# Side-chain edits at a nanobody interface with arsenate reductase

The site on this gammaproteobacterial arsenate reductase posed a problem of mixed chemistry. Valines and aromatic rings lay among lysines, acids and amides, so a binder had to cover nonpolar surface without stranding the polar groups beside it.

Target sequence: MLRLYGIKNCDSVKKAVKQLNEQQTPYEFVDLKQVTLDTALLKDWLSQQPKQLVNKRSTTYRSVKADWLAAEERNDRDAHIVILQNNPTLIKRPVIQKDDGTIIVGFDAETYQQL

Starting nanobody (VHH): QVKLQQSGGGLVQPGGSLRLSCAASESISKLNIYGWYRQAPGNQRELVATINSKGKTGYADSVKGRFTISRDNAKNTVYLQMNNLEPGDTAVYYCNLFTLTSTLEIYDYWGQGTQVTVSS

Residues are numbered sequentially along each chain, not by an antibody scheme. All structures and changes in binding came from prediction, and none from measurement.

In the starting model, the binder's I33 and F98 lay against target Y27, while its L100 and I106 covered target V17. Binder E105 and D108 formed salt bridges with target K14 and K8, respectively, and CDR2 met the target loop at Q24. Each candidate carried edits to the binder and was compared with the incumbent, the best design up to that point.

## CDR1 and CDR3 at the aromatic patch and lysines

The first candidate combined I33L in CDR1 with D108E in CDR3 and ranked far worse than the starting design. I33 had rested on target Y27 and D108 had paired with target K8, but the edited binder could not be placed with confidence. Both edits were conservative, and no contacts were available to explain the loss.

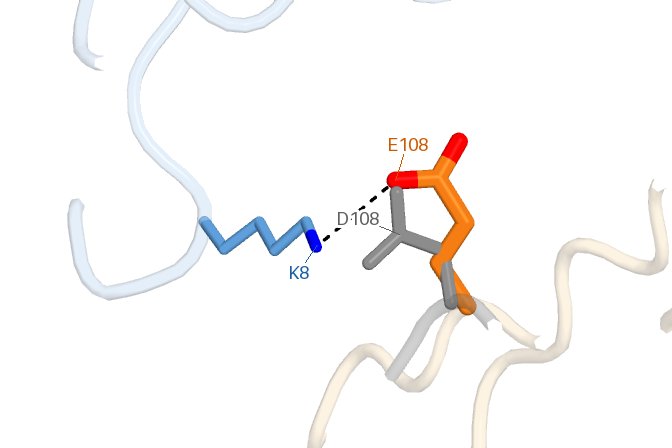
D108E beside target K8, with the old side chain in gray, the new one in orange and target residues in blue, as in all close-ups. In every panel, a dashed line is a polar contact in that particular model; the text counts only contacts that most of the models share.

F98L and L104G, both in CDR3, left the ranking about level. The smaller L98 kept target Y27 and F29 but no longer reached V17. G104 gave up a backbone hydrogen bond to target K14 and packing against K18, while binder I106 gained target V13. Neither large side chain appeared essential, but the starting design remained the incumbent.

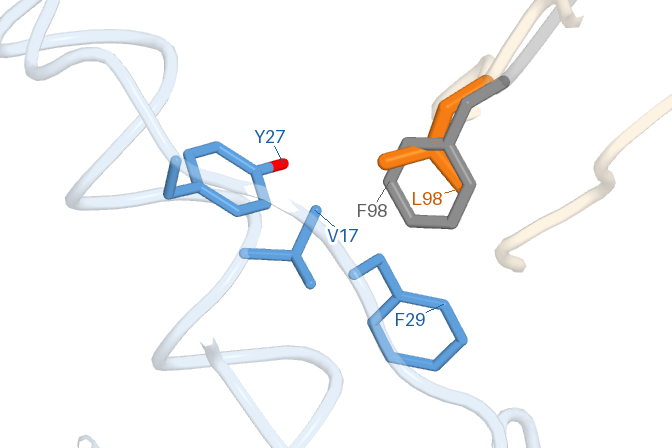
F98L with target V17, Y27 and F29.

## CDR2 and the target loop at Q24

A candidate with N52F and L104N also ranked about the same and was not retained. N52 had only grazed target Q24, whereas the phenyl ring spread across N21, Q24, T25 and P26, and CDR1 gained contacts with target N21 and E22. However, binder K56 lost its hydrogen bond to the Q24 backbone and its contact with P26, and N104 made little contact. Gains and losses may have cancelled.

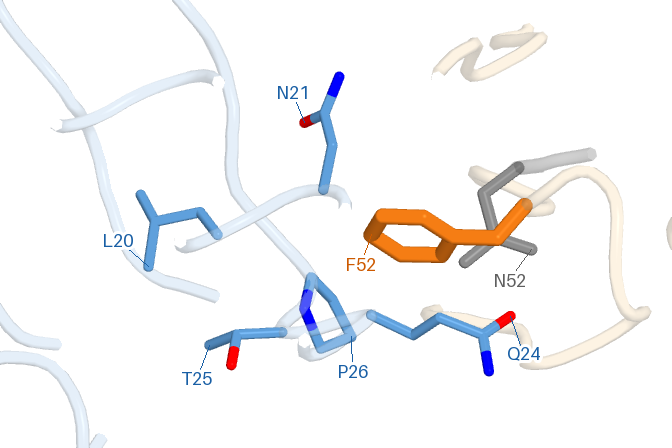
N52F with target L20, N21, Q24, T25 and P26.

Pairing T50Q with D108H gave a far worse ranking. The binder adopted a different pose, in which Q50, formerly a threonine near target M1 and Y27, hydrogen-bonded to the backbone of target L37 and touched D38. H108 found no stable partner. Losing the acid that faced target K8 may have loosened the original pose, although the longer glutamine could also have disturbed it.

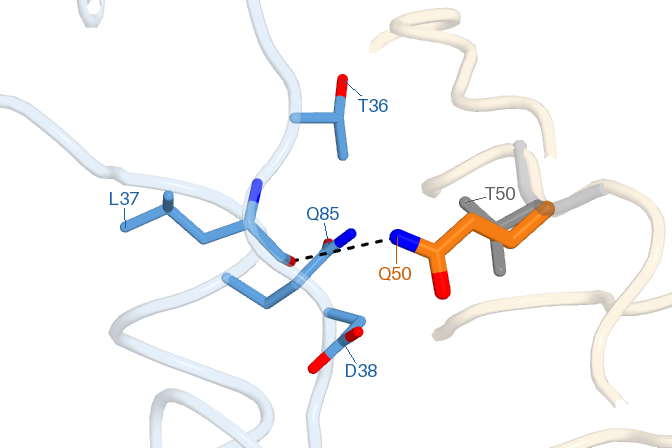
T50Q with target T36, L37, D38 and Q85, the old binder laid onto the new pose.

The CDR2 edits T57S and G58S likewise ranked far worse. The original residues had only brushed target P26 and M1, and in the altered pose neither serine held a steady contact. Such marginal contacts did not explain the result, though replacing a glycine could have restricted the local backbone.

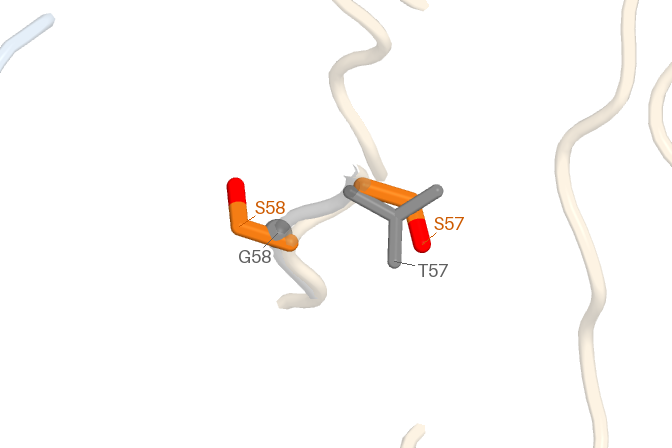
G58S and T57S, with the old binder laid onto the new pose and no target residue close enough to draw.

With N52T and D108E, the candidate ranked far better and became the incumbent. Where N52 had scarcely reached the loop, T52 hydrogen-bonded to target Q24 and packed against Q24 and P26. Threonine offers a hydroxyl and a methyl group, a plausible match for an amide beside a proline ring. The longer E108 kept the salt bridge to target K8 and added packing against it.

Binder L31 also gained packing against target N21 and E22 and a backbone hydrogen bond to N21, while binder K56 lost its Q24 hydrogen bond and P26 contact. The improvement could not be assigned to either edit alone.

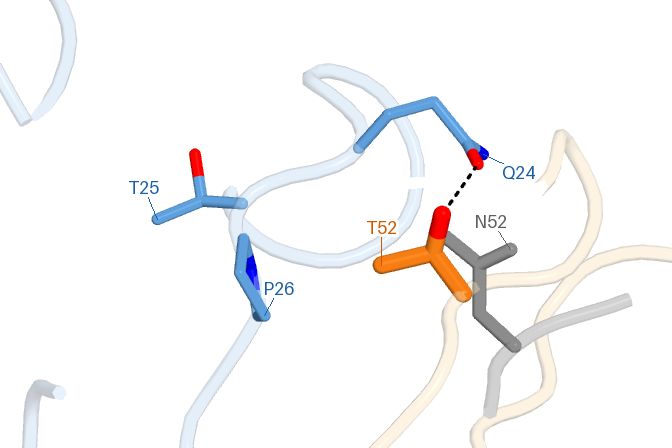
N52T with target Q24, T25 and P26.

## The nonpolar center around V17 and Y27

Adding I33L and F98L produced a candidate that ranked better and took over as incumbent. L33 kept target Y27 but released N21, and L98 kept Y27 and F29 but released V17. Binder I106 gained target V13, as in the earlier F98L candidate, suggesting that removing the ring let CDR3 settle differently. Binder L31 and L104 lost backbone hydrogen bonds, so the contacts explained the gain only in part.

This design contained both I33L and D108E, the pair that had ranked far worse on the starting sequence. Their effect evidently depended on the surrounding residues.

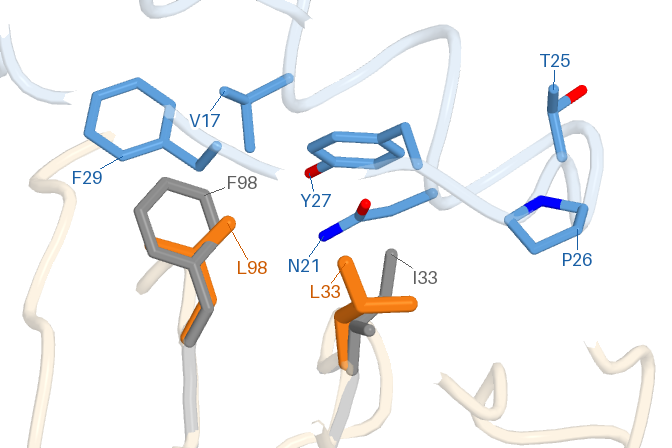
F98L and I33L with target V17, N21, T25, P26, Y27 and F29.

T52Q together with L100F ranked far worse. Q52 exchanged the hydrogen bond to target Q24 for one to the Q23 backbone and lost P26. F100 left the leucine's site on target V17 and K18 for N21 and the Q24–P26 loop. Binder T50, L98 and I106 lost target P26, Y27 and V13, respectively, suggesting that the larger side chains had shifted the binder out of register.

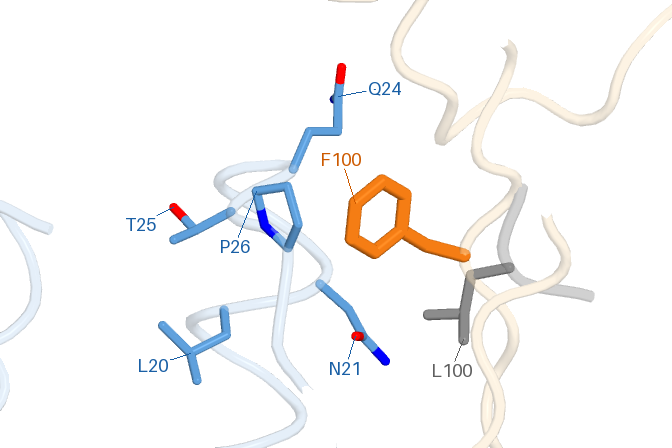
L100F with target L20, N21, Q24, T25 and P26, the old binder laid onto the new pose.

The ranking was also far worse for T52E with I106K. No reliable pose emerged to replace the contacts of T52 with target Q24 and P26, or of I106 with target K8, V13, K14 and V17. A lysine at 106 would have brought positive charge between two target lysines and onto nonpolar surface. That was a plausible cause, but the new acid at 52 could also have contributed.

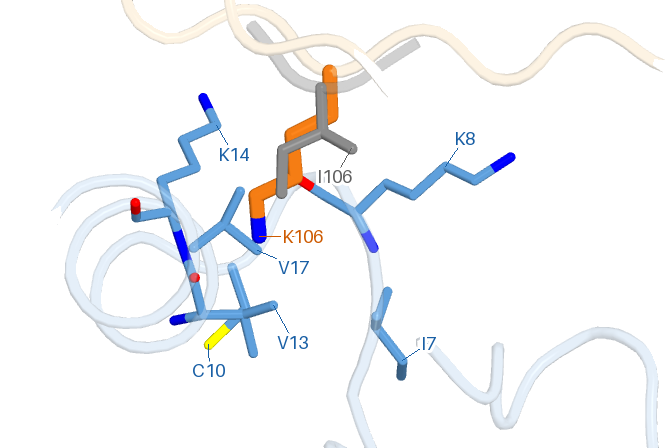
I106K laid onto the earlier design's pose, with target I7, K8, C10, V13, K14 and V17.

## The target helix and the interface rim

K54N with L104D made no appreciable difference to the ranking, and the incumbent stayed. N54 preserved the packing and hydrogen bond to target Q24, as expected for a bond made through the binder's backbone. D104 traded packing on target K14 for a salt bridge with K18, while binder L98 lost target Y27. An exposed salt bridge competes with water, which may explain why it brought no net gain.

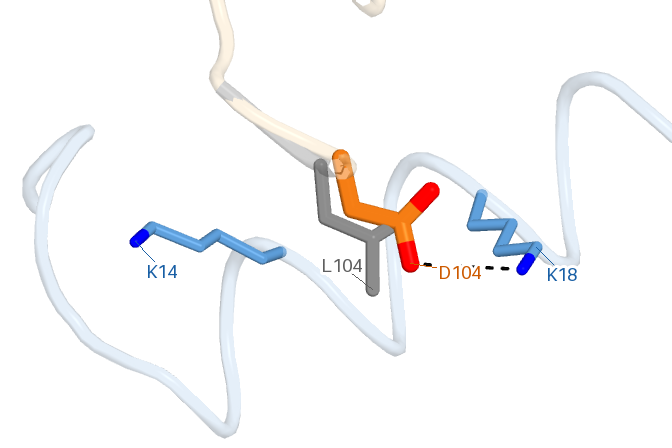
L104D with target K14 and K18.

The candidate carrying G55M and Y59T ranked on a par with the incumbent and was set aside. Before and after the edits, these CDR2 positions made only glancing contact with target Q24 and M1, respectively. Their side chains appeared to lie outside the working interface.

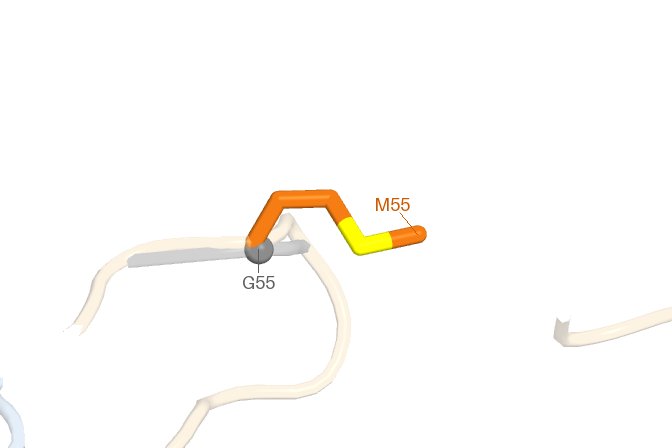
G55M, with no target residue close enough to draw.

Swapping isomers in CDR3, through L100I and I106L, again left the ranking essentially unchanged. I100 added target K14 to its contacts with V17 and K18, while L106 kept K8, K14 and V17 but lost V13. Binder L31, L98 and L104 gained target K18, V17 and K15, respectively. The helix seemed to accept either branching pattern at this size, and the incumbent was kept.

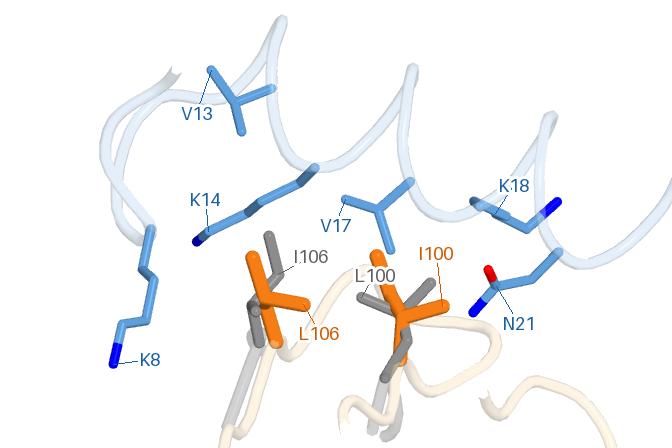
I106L and L100I with target K8, V13, K14, V17, K18 and N21.

L31R with T50I ranked about the same and was not carried forward. Binder R31 replaced the leucine's packing on target N21 and E22 with a salt bridge to E22, but also approached the like-charged K18. Attraction and repulsion may have offset each other. I50 kept the threonine's contacts with target M1 and P26 and added Y27, without evident benefit.

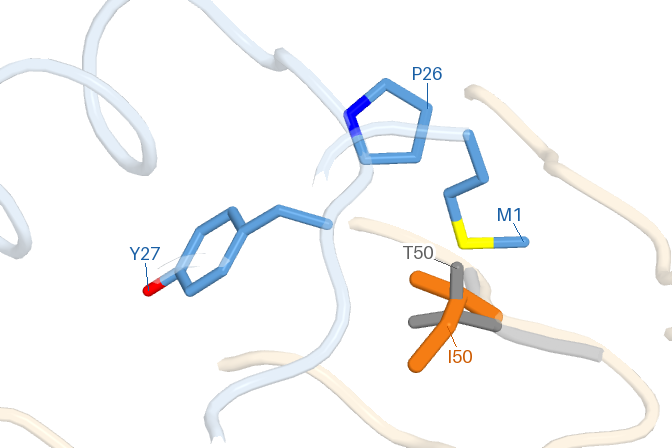
T50I with target M1, P26 and Y27.

## CDR2 and CDR3 across the helix and strand

Combining T57Q with I106N made the ranking far worse, and the model yielded no dependable pose. T57 had been marginal at target P26, whereas I106 had covered target V13 and V17 between K8 and K14. A polar amide would suit that surface poorly, consistent with the I106K result. However, the earlier edit at 57 had also accompanied a large drop, so responsibility remained uncertain.

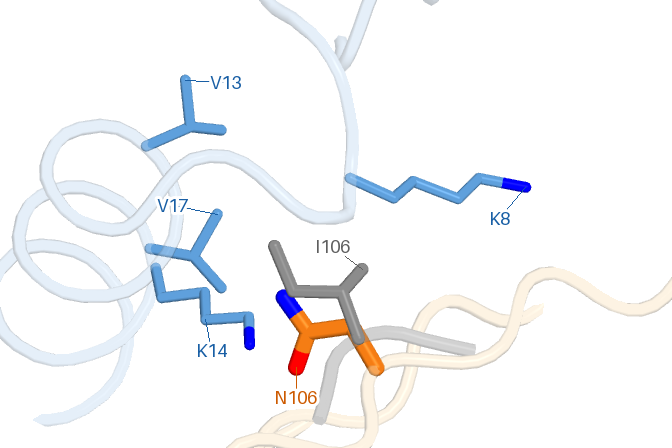
I106N laid onto the earlier design's pose, with target K8, V13, K14 and V17.

A candidate bearing K54F and L100F ranked far worse. F54 retained the packing and backbone hydrogen bond to target Q24. F100 kept target V17 but moved from K18 to N21, and binder L31, S53 and I106 lost their respective interactions with target E22, Q24 and V13. Both L100F candidates had thus fallen sharply, suggesting that the ring fitted the helix poorly, although it was never tested alone.

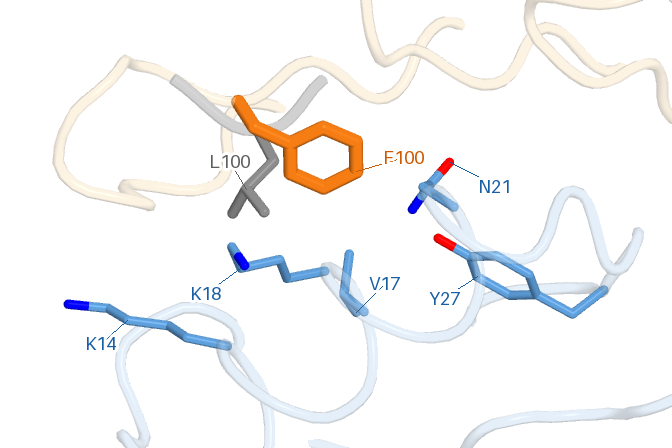
L100F with target K14, V17, K18, N21 and Y27.

T50M with E108Y ranked worse, leaving the incumbent in place. M50 kept target M1 and exchanged P26 for Y27, which binder L98 lost. Y108 packed against target K8 and F29 and hydrogen-bonded to target D31, removing the glutamate's like-charge approach to that acid. It also forfeited the K8 salt bridge, which may have been worth more, though the methionine's contribution could not be separated.

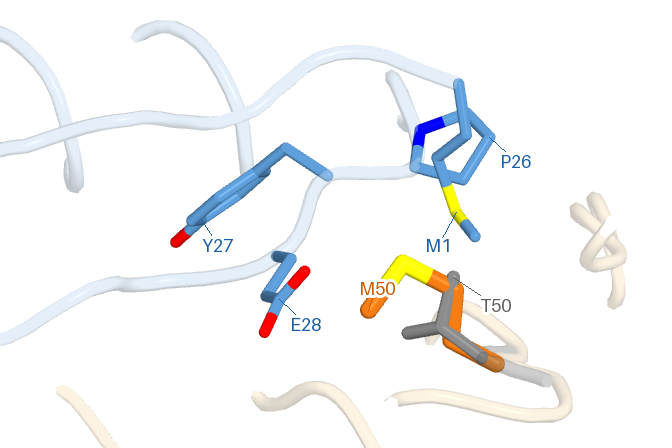
T50M with target M1, P26, Y27 and E28.

## The interface as a whole

The best design carried I33L, N52T, F98L and D108E. It ranked far better than the start in predicted binding, and its interface was modelled with confidence.

Final nanobody: QVKLQQSGGGLVQPGGSLRLSCAASESISKLNLYGWYRQAPGNQRELVATITSKGKTGYADSVKGRFTISRDNAKNTVYLQMNNLEPGDTAVYYCNLLTLTSTLEIYEYWGQGTQVTVSS

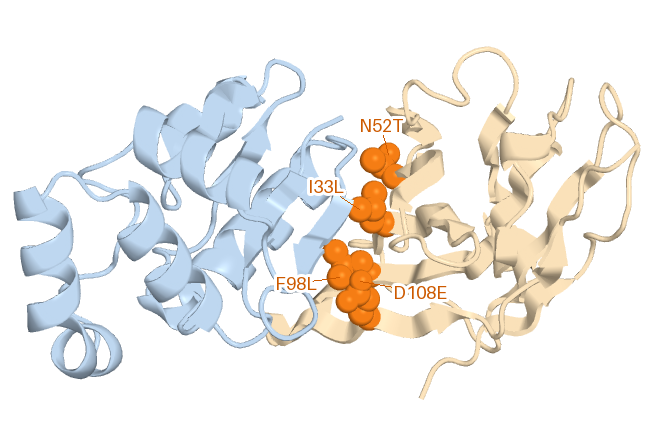
The final complex, with the target in pale blue, the binder in pale orange and side chains that differ from the start as orange spheres.

The predictions favored a center of medium-sized aliphatic side chains: leucines at binder positions 33 and 98 against target Y27 and F29, and leucine or isoleucine at 100 and 106 over the helix around V17. At the edges, they favored threonine at binder 52 against target Q24 and P26, and glutamate at 108 against K8. Binder E105 paired with target K14 and framework Y37 and L47 lay on target E28, but these were never edited. Binder positions 31, 55, 59 and 104 tolerated the changes tried, and 50 accepted isoleucine.

Because edits came in pairs, the cautions remained inferences. The predictions disfavored an aromatic ring at binder 100, polar or charged residues at 106, long polar side chains at 52, longer side chains at 50, loss of the acid at 108, and changes at 57 and 58.